A tyrosine on a helix anchors the description of this site on ubiquitin-fold modifier-conjugating enzyme 1, where hydrophobic side chains lie beside a more polar strand. The binder is a 123-residue nanobody. Every structure and binding effect described here is computed rather than measured.

Target: MDNHTKQTVQQIPLLTVKAGPRDGDKWIDRLKEEYQALIKYVEINKKADNDWFNIESNPLGTRWQGKCWYIYNFKKYEFDLEFDMPVTYPETAPEIAIPELDGKTEKMYRGGKICLTIHFKPLWSRNVPHFGIAHALALGLAPWLAAEVPHLVDNGIIKHKEDK

Starting nanobody: DVQLVESGGGLVQPGGSLRLSCAASGFTISSYTMGWFRQAPGKEREFIGAIQPRYGIDFYAVSEWGRFTISRDNSKNTLYLQMNSLRPEDTAVYYCAASSRLFSFGEEYYDYWGQGTLVTVSS

Folding the sequences together gives this model.
């Protein structure tokens, strides 16, 4: 994790409510913290000229979907992303999927679920319940895109929409 | 015709409280994410918070930590912003807005806007 990423993550609000999607009113309290942390993370990213994702949830915050972007060689690559909040959340981090890349990289499980480094799960576990969706994006998806998108582009596996 | 009209702005002393109202016509506020924004002189418009349709989940930008509360009265089709512990930095024009998107905090996601109400916080 580089120093820029570490500094950004440190500014994301830590969450306090230990609740998952089946925990009634406590889940609603947790979801409010998730929204607040996401807003702060997006504000930080916009100030750094790196507004790289846009996500929305279903009404109860249990299913999320959206888009993410990665700039490589002066071109902006766009991907759809989705994830469900696991029933054991926040003990278990959400498994983020990029379905359009399913089968196109070894750094991915079936269904397009991104395969994170061996360091992610221990880091998440040490920080329960303080890490949330914003942290999964910042510590999981963002580094995954930085590692994989260049390889996918350089090997001709994906092309920018202007090159299609 | 969709219309949002803010009211309740004015002059208030530091440490004081104020409640803003946003009366909606032409649509039902409980079907939209209803948000509050503000714009201080010489600054960009910033998100304060919003309340979602259906389950009424309210959420806020971190900078408004605990001082502001969003509520609605569906029978009056009116959105409220309760502001407590006001500071001179809260001086701004306050806008209500409506979005069809559930998690909306950028002004680009809000389709309908009020004209604004001025809040001035000074001695």
């Amino acid at each position: 994790m580089d120093n820029h990423t570490k500094q950004t993550v440190q500014q994301i609000p830590l969450l306090t409510v230990k609740a998952g999607p089946r925990d009634g009113d406590k889940w609603i309290d947790r979801l409010k913290e998730e929204y607040q942390a996401l807003i702060k993370y997006v504000e930080i990213n916009k100030k750094a000229d790196n507004d790289w994702f846009n996500i929305e949830s279903n009404p109860l915050g249990t299913r999320w979907q959206g888009k993410c972007w990665y700039i490589y060689n002066f071109k902006k690559y766009e991907f759809d992303l989705e994830f469900d909040m696991p029933v054991t959340y926040p003990e278990t981090a959400p498994e983020i999927a990029i379905p359009e890349l399913d089968g196109k990289t070894e750094k991915m499980y079936r269904g397009g679920k991104i395969c994170l480094t061996i360091h992610f799960k221990p880091l998440w576990s040490r920080n329960v319940p303080h890490f949330g969706i914003a942290h999964a994006l910042a510590l999981g998806l963002a580094p995954w895109l930085a590692a994989e998108v260049p390889h996918l582009v350089d090997n001709g596996i994906i092309k920018h929409k202007e090159d299609k | 015709d969709v219309q949002l009209v803010e009211s309740g702005g004015g002059l208030v002393q530091p440490g004081g409280s104020l409640r803003l109202s946003c009366a909606a016509s032409g649509f039902t506020i409980s079907s939209y994410t209803m948000g509050w924004f503000r714009q201080a002189p010489g600054k960009e418009r910033e998100f304060i918070g919003a309340i979602q349709p259906r389950y009424g989940i309210d959420f806020y930008a971190v900078s408004e930590w605990g001082r502001f509360t969003i509520s609605r009265d569906n029978s009056k089709n009116t959105l409220y912003l309760q502001m407590n512990s006001l500071r001179p930095e809260d001086t701004a024009v306050y806008y209500c807005a409506a979005s069809s998107r559930l998690f909306s905090f950028g002004e680009e996601y809000y389709d309908y806007w009020g004209q604004g109400t001025l809040v001035t916080v000074s001695s």

Numbering runs sequentially along each chain, not by an antibody scheme. Each candidate is built from and compared with the reference, the best design so far.

## Candidate 1: Phe103Tyr, Tyr109Leu

The Phe103Tyr and Tyr109Leu variant behaves as a severely compromised binder in the prediction. In the reference's CDR3, Phe103 rests against target Tyr35, Leu38, Ile39 and Trp64, while Tyr109 hydrogen-bonds to target Asn54. Burying a hydroxyl or losing that bond could be costly, but the new pose is too uncertain to tell.

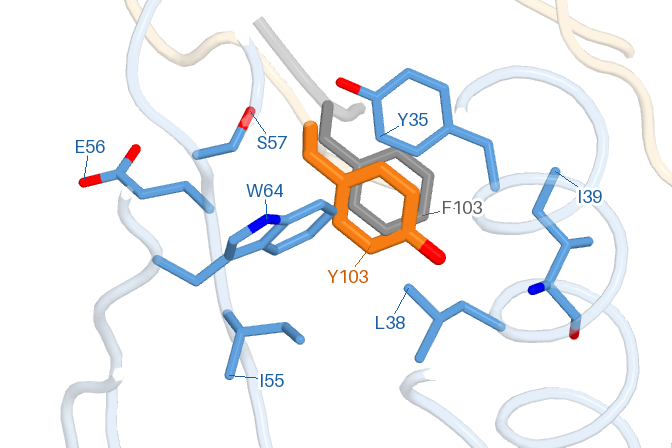
Phe103Tyr, with the old side chain gray and the new orange, amid blue target residues including Tyr35, Leu38, Ile39 and Trp64. Here and below, any dashes link polar atoms that lie close in one sampled model; the description keeps to bonds found in a majority of the models.

## Candidate 2: Leu102Gly, Tyr109Gln

With Leu102Gly and Tyr109Gln, interaction with the target is predicted to be favoured. Leu102 lay against target Glu56, Asn58 and Pro59; glycine instead forms a backbone-to-backbone hydrogen bond with target Ser57. Gln109 keeps the bond to target Asn54 and adds one to the Ile55 backbone. Together they may fit CDR3 more closely to the strand. Both are carried forward.

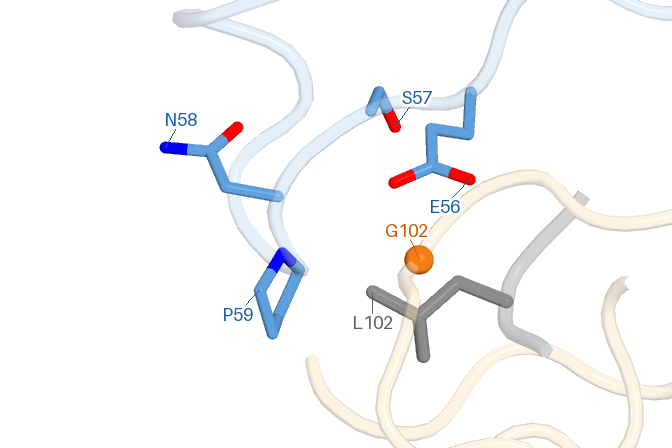
Leu102Gly beside target Glu56, Ser57, Asn58 and Pro59.

## Candidate 3: Arg101Lys, Gln109Thr

For Arg101Lys with Gln109Thr, the predicted binding verdict is unfavourable. Lysine preserves arginine's salt bridge to target Glu56. Threonine, probably too short, loses both of glutamine's hydrogen bonds and only grazes the strand.

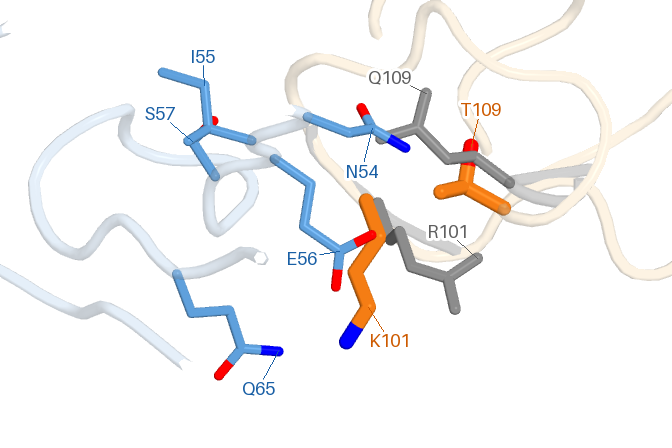
Arg101Lys and Gln109Thr near target Asn54, Ile55 and Glu56.

## Candidate 4: Gly102Ala, Gln109Trp

What Gly102Ala and Gln109Trp do is reduce predicted binding. Alanine keeps the bond to target Ser57, but neighbouring binder Phe103 loses its own, perhaps because the methyl crowds the loop. Tryptophan bonds to target Asn54 but misses the Ile55 backbone.

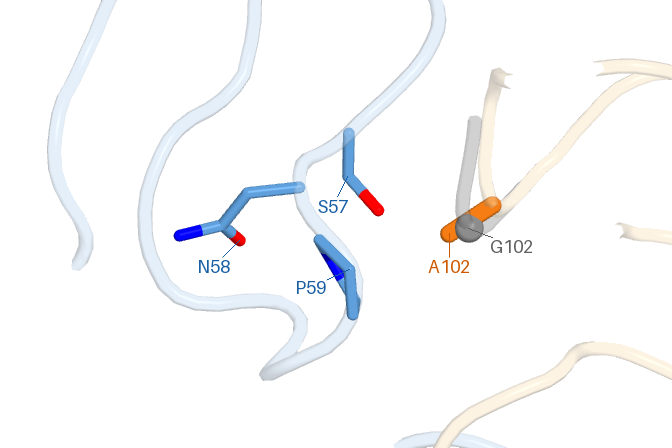
Gly102Ala beside target Ser57, Asn58 and Pro59.

## Candidate 5: Tyr55Phe, Arg101Lys, Gln109Met

The Tyr55Phe, Arg101Lys and Gln109Met variant is modelled as a compromised binder. In CDR2, phenylalanine retains tyrosine's packing against target Trp27, Ile28, Leu31 and Leu60. Lys101 keeps the salt bridge. Methionine lies along the strand without glutamine's hydrogen bonds, a plausible source of the loss.

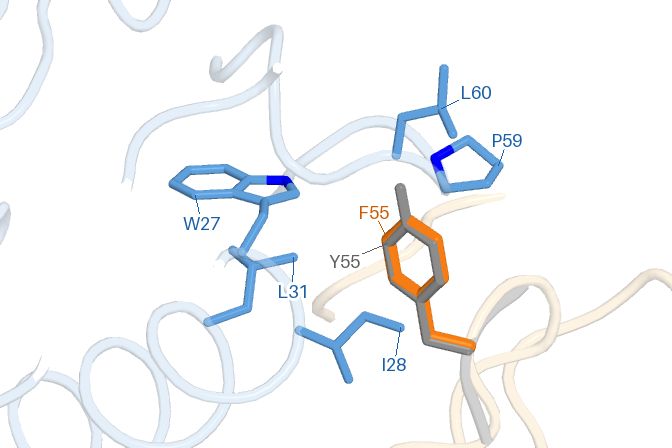
Tyr55Phe against target Trp27, Ile28, Leu31 and Leu60.

## Candidate 6: Arg54Val, Glu108Asp, Gln109Trp

Under Arg54Val, Glu108Asp and Gln109Trp, the computed interaction is about unchanged, and the reference stays. Valine touches target Pro59 and Leu60 as arginine did. The shorter Asp108 loses a bond to target Asn54, and Trp109 again trades the target Ile55 bond for packing. New contact between binder Phe105 and target Ile39 may partly compensate.

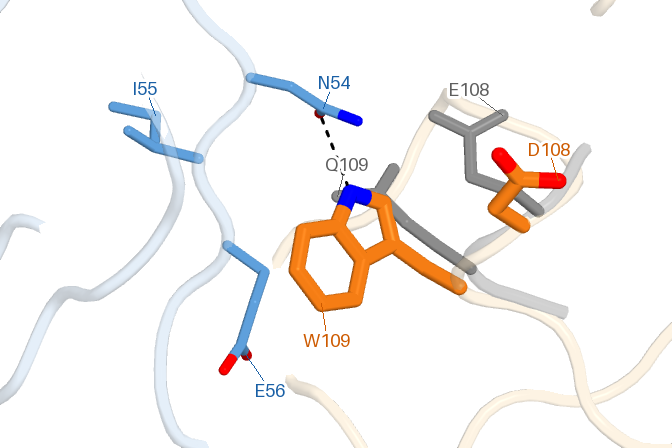
Gln109Trp and Glu108Asp near target Asn54, Ile55 and Glu56.

## Candidate 7: Ile57Glu, Phe103Met, Glu108Tyr

For Ile57Glu, Phe103Met and Glu108Tyr, the modelled binding verdict is strongly unfavourable. Ile57 covered target Ile28, Leu31, Lys32 and Tyr35; in a shifted pose, glutamate instead approaches target Asp25, which likely repels it. Met103 loses the ring's contacts with target Leu38 and Ile39, and Tyr108 drops the bond to target Asn54.

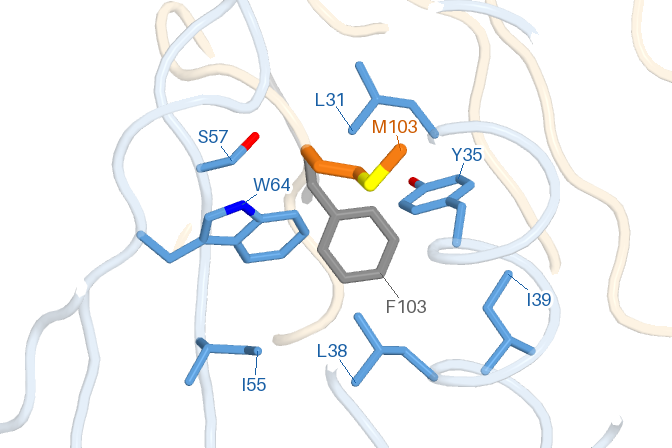
Phe103Met among target Leu31, Tyr35, Leu38, Ile39 and Trp64.

## Candidate 8: Pro53Ser, Gly106Arg

What Pro53Ser and Gly106Arg do is boost predicted binding. Where glycine had no stable contact, arginine forms a salt bridge with target Asp51 and hydrogen bonds to target Asn54 and the Phe53 backbone. These gains probably outweigh its closeness to positively charged target Lys46 and Ser53's lighter contact with target Pro59. Both mutations join the reference.

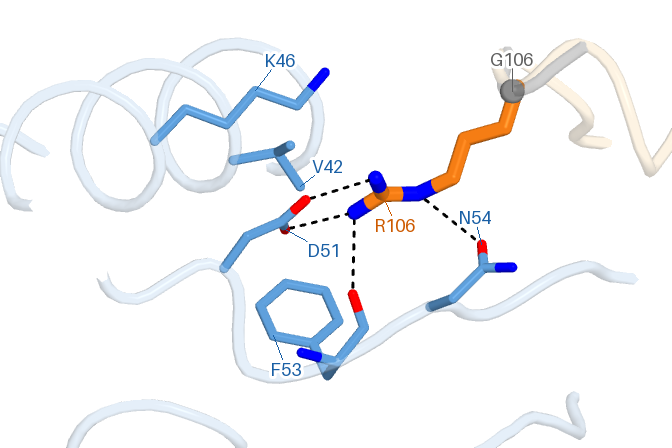
Gly106Arg near target Lys46, Asp51, Phe53 and Asn54.

## Candidate 9: Gln52Leu, Gln109Phe

The Gln52Leu and Gln109Phe variant behaves as a much poorer binder in the model. Gln52 bonded to the backbone of target Pro59, and Gln109 to target Asn54 and Ile55. Their nonpolar replacements can only pack, against target Pro59 and Glu56 respectively. The pose shifts, suggesting that the amides help position the nanobody.

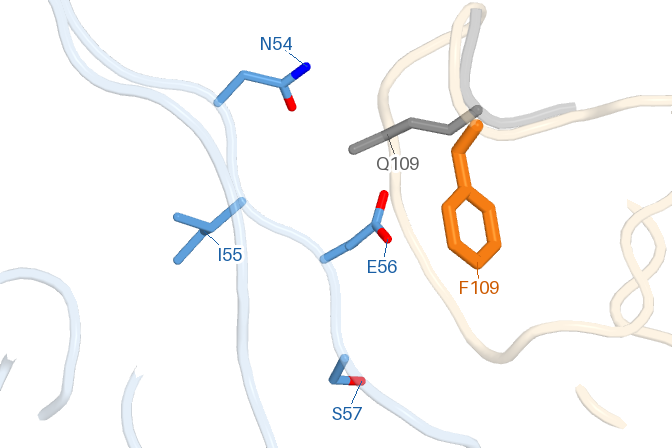
Gln109Phe beside target Asn54, Ile55 and Glu56.

## Candidate 10: Phe103Trp, Glu108Gln

With Phe103Trp and Glu108Gln, interaction is expected to be essentially unaffected, and neither is kept. Tryptophan holds on to target Tyr35, Ile39 and Trp64, exchanging Leu38 for contacts with the strand, so a larger aromatic seems tolerated. Gln108 loses the bond to target Asn54, which appears dispensable here.

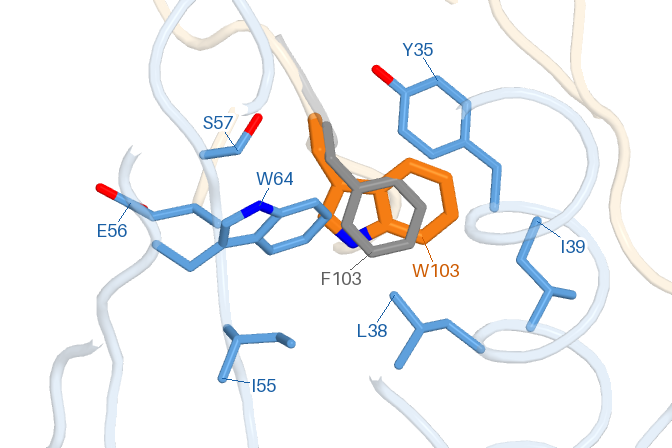
Phe103Trp among target Tyr35, Ile39, Glu56, Ser57 and Trp64.

## Candidate 11: Tyr55Ile, Ile57Asp

Looking at Tyr55Ile with Ile57Asp, the predicted binding verdict is strongly unfavourable. The original pair covered the hydrophobic patch around target Ile28 and Leu31. Neither replacement makes lasting contact, and the nanobody shifts. A smaller side chain and a charged one probably cannot keep this patch buried.

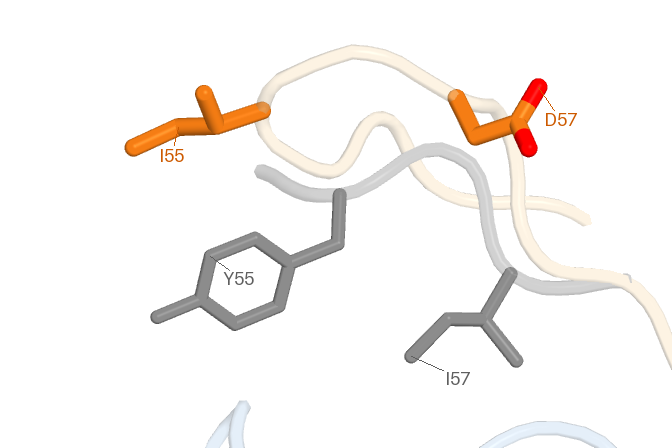
Tyr55Ile and Ile57Asp, with the old binder laid onto the new pose and no target residue close enough to draw.

## Candidate 12: Gln52Leu, Phe59Asn

The effect of Gln52Leu and Phe59Asn is to reduce computed binding. Leucine still touches target Tyr35 but cannot bond to the Pro59 backbone. Phe59 lay against target Tyr35 and Ile39, whereas asparagine meets target Lys32 and Gln36, apparently a poor exchange for aromatic packing.

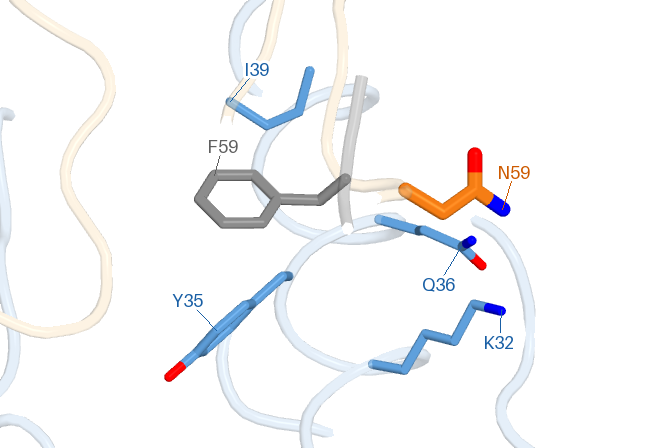
Phe59Asn beside target Lys32, Tyr35, Gln36 and Ile39.

## Candidate 13: Arg54Val, Ser104Ala, Phe105Tyr

The Arg54Val, Ser104Ala and Phe105Tyr variant is predicted to be a slightly improved binder. Val54 preserves contact with target Pro59 and Loop residue Leu60, and position 104 has no stable contact either way. Tyr105 stays against target Val42 and adds hydrogen bonds to target Asn54 and the Ile55 backbone. Its hydroxyl may explain the small gain, though it is not tested alone. All three are carried forward.

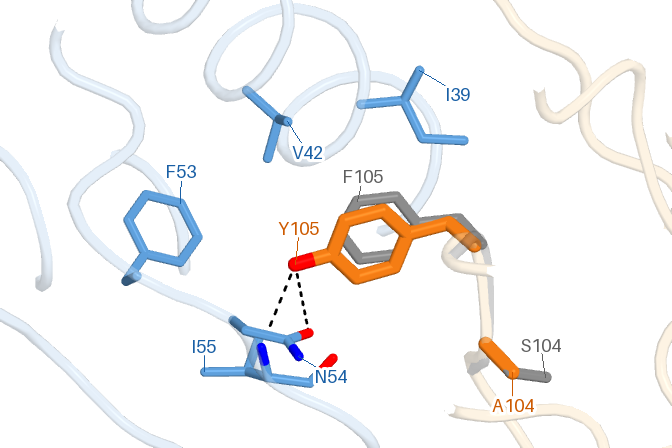
Phe105Tyr and Ser104Ala, with target Val42, Asn54 and Ile55.

## Candidate 14: Ile57Phe, Gly102Ser

Under Ile57Phe and Gly102Ser, the modelled interaction is disfavoured. Phenylalanine loses isoleucine's contact with target Ile28. Serine's backbone bonds to target Tyr35 instead of Ser57, and binder Phe103 also loses its bonds to Ser57, suggesting that the loop has slipped from the strand.

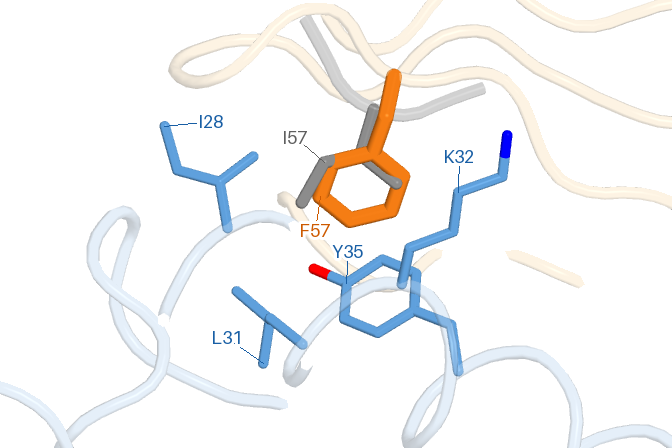
Ile57Phe near target Ile28, Leu31, Lys32 and Tyr35.

## Candidate 15: Ser100Trp, Phe103Ile

For Ser100Trp with Phe103Ile, the computed binding verdict is unfavourable. Despite its size, tryptophan only brushes target Pro59, as serine did. Isoleucine reaches target Tyr35 and Trp64 but no longer Leu38 or Ile39, so hydrophobicity alone seems insufficient to replace the ring.

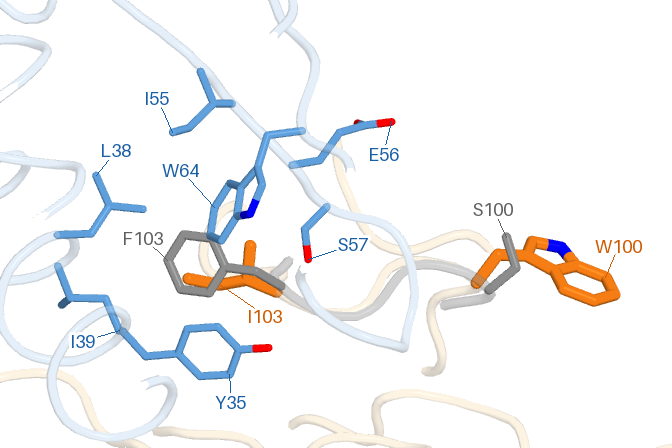
Phe103Ile and Ser100Trp, with target Tyr35, Leu38, Ile39 and Trp64.

## Candidate 16: Gln52Tyr, Tyr55Leu

What Gln52Tyr and Tyr55Leu do is leave predicted binding about as it was, and the reference stands. Hydrogen bonds to the target backbone at Pro59 and Leu60 disappear, but Tyr52 still meets target Tyr35, and Leu55 touches target Gly24, Ile28 and Leu60. Binder Val54 moves onto target Ile28 and Leu31, possibly making up the difference.

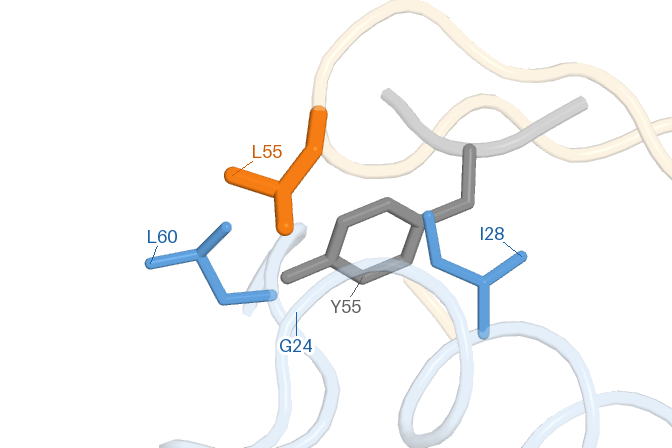
Tyr55Leu near target Gly24, Ile28 and Leu60, with the old binder laid onto the new pose.

## What the target wants

The best design is candidate 13, predicted to bind far better than the start, with a confidently modelled interface. It carries Pro53Ser, Arg54Val, Leu102Gly, Ser104Ala, Phe105Tyr, Gly106Arg and Tyr109Gln.

Final nanobody: DVQLVESGGGLVQPGGSLRLSCAASGFTISSYTMGWFRQAPGKEREFIGAIQSVYGIDFYAVSEWGRFTISRDNSKNTLYLQMNSLRPEDTAVYYCAASSRGFAYREEQYDYWGQGTLVTVSS

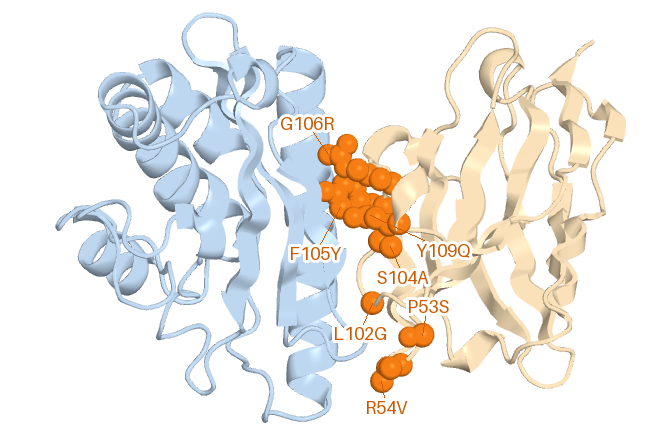
The final complex, with the target pale blue, the binder pale orange and side chains that differ from the start as orange spheres.

Because mutations come in groups, preferences at single positions are inferred. Against the target's helix, the predictions favour hydrophobic cover from binder Tyr55, Ile57 and Phe59, with phenylalanine or tryptophan at 103 beside target Tyr35 and Trp64.

Along the strand, they favour glycine at binder position 102 for backbone pairing, and Tyr105, Arg106 and Gln109 for hydrogen bonds around target Asn54. Binder Asp58, Arg101 and Arg106 complement the charges of target Lys32, Glu56 and Asp51, respectively.

The binder changes to avoid are those recurring in poorer candidates: an acid at 57, leucine at 52, a side chain at 102, a nonaromatic residue at 103, and a side chain at 109 too short or too nonpolar to hydrogen-bond with the strand.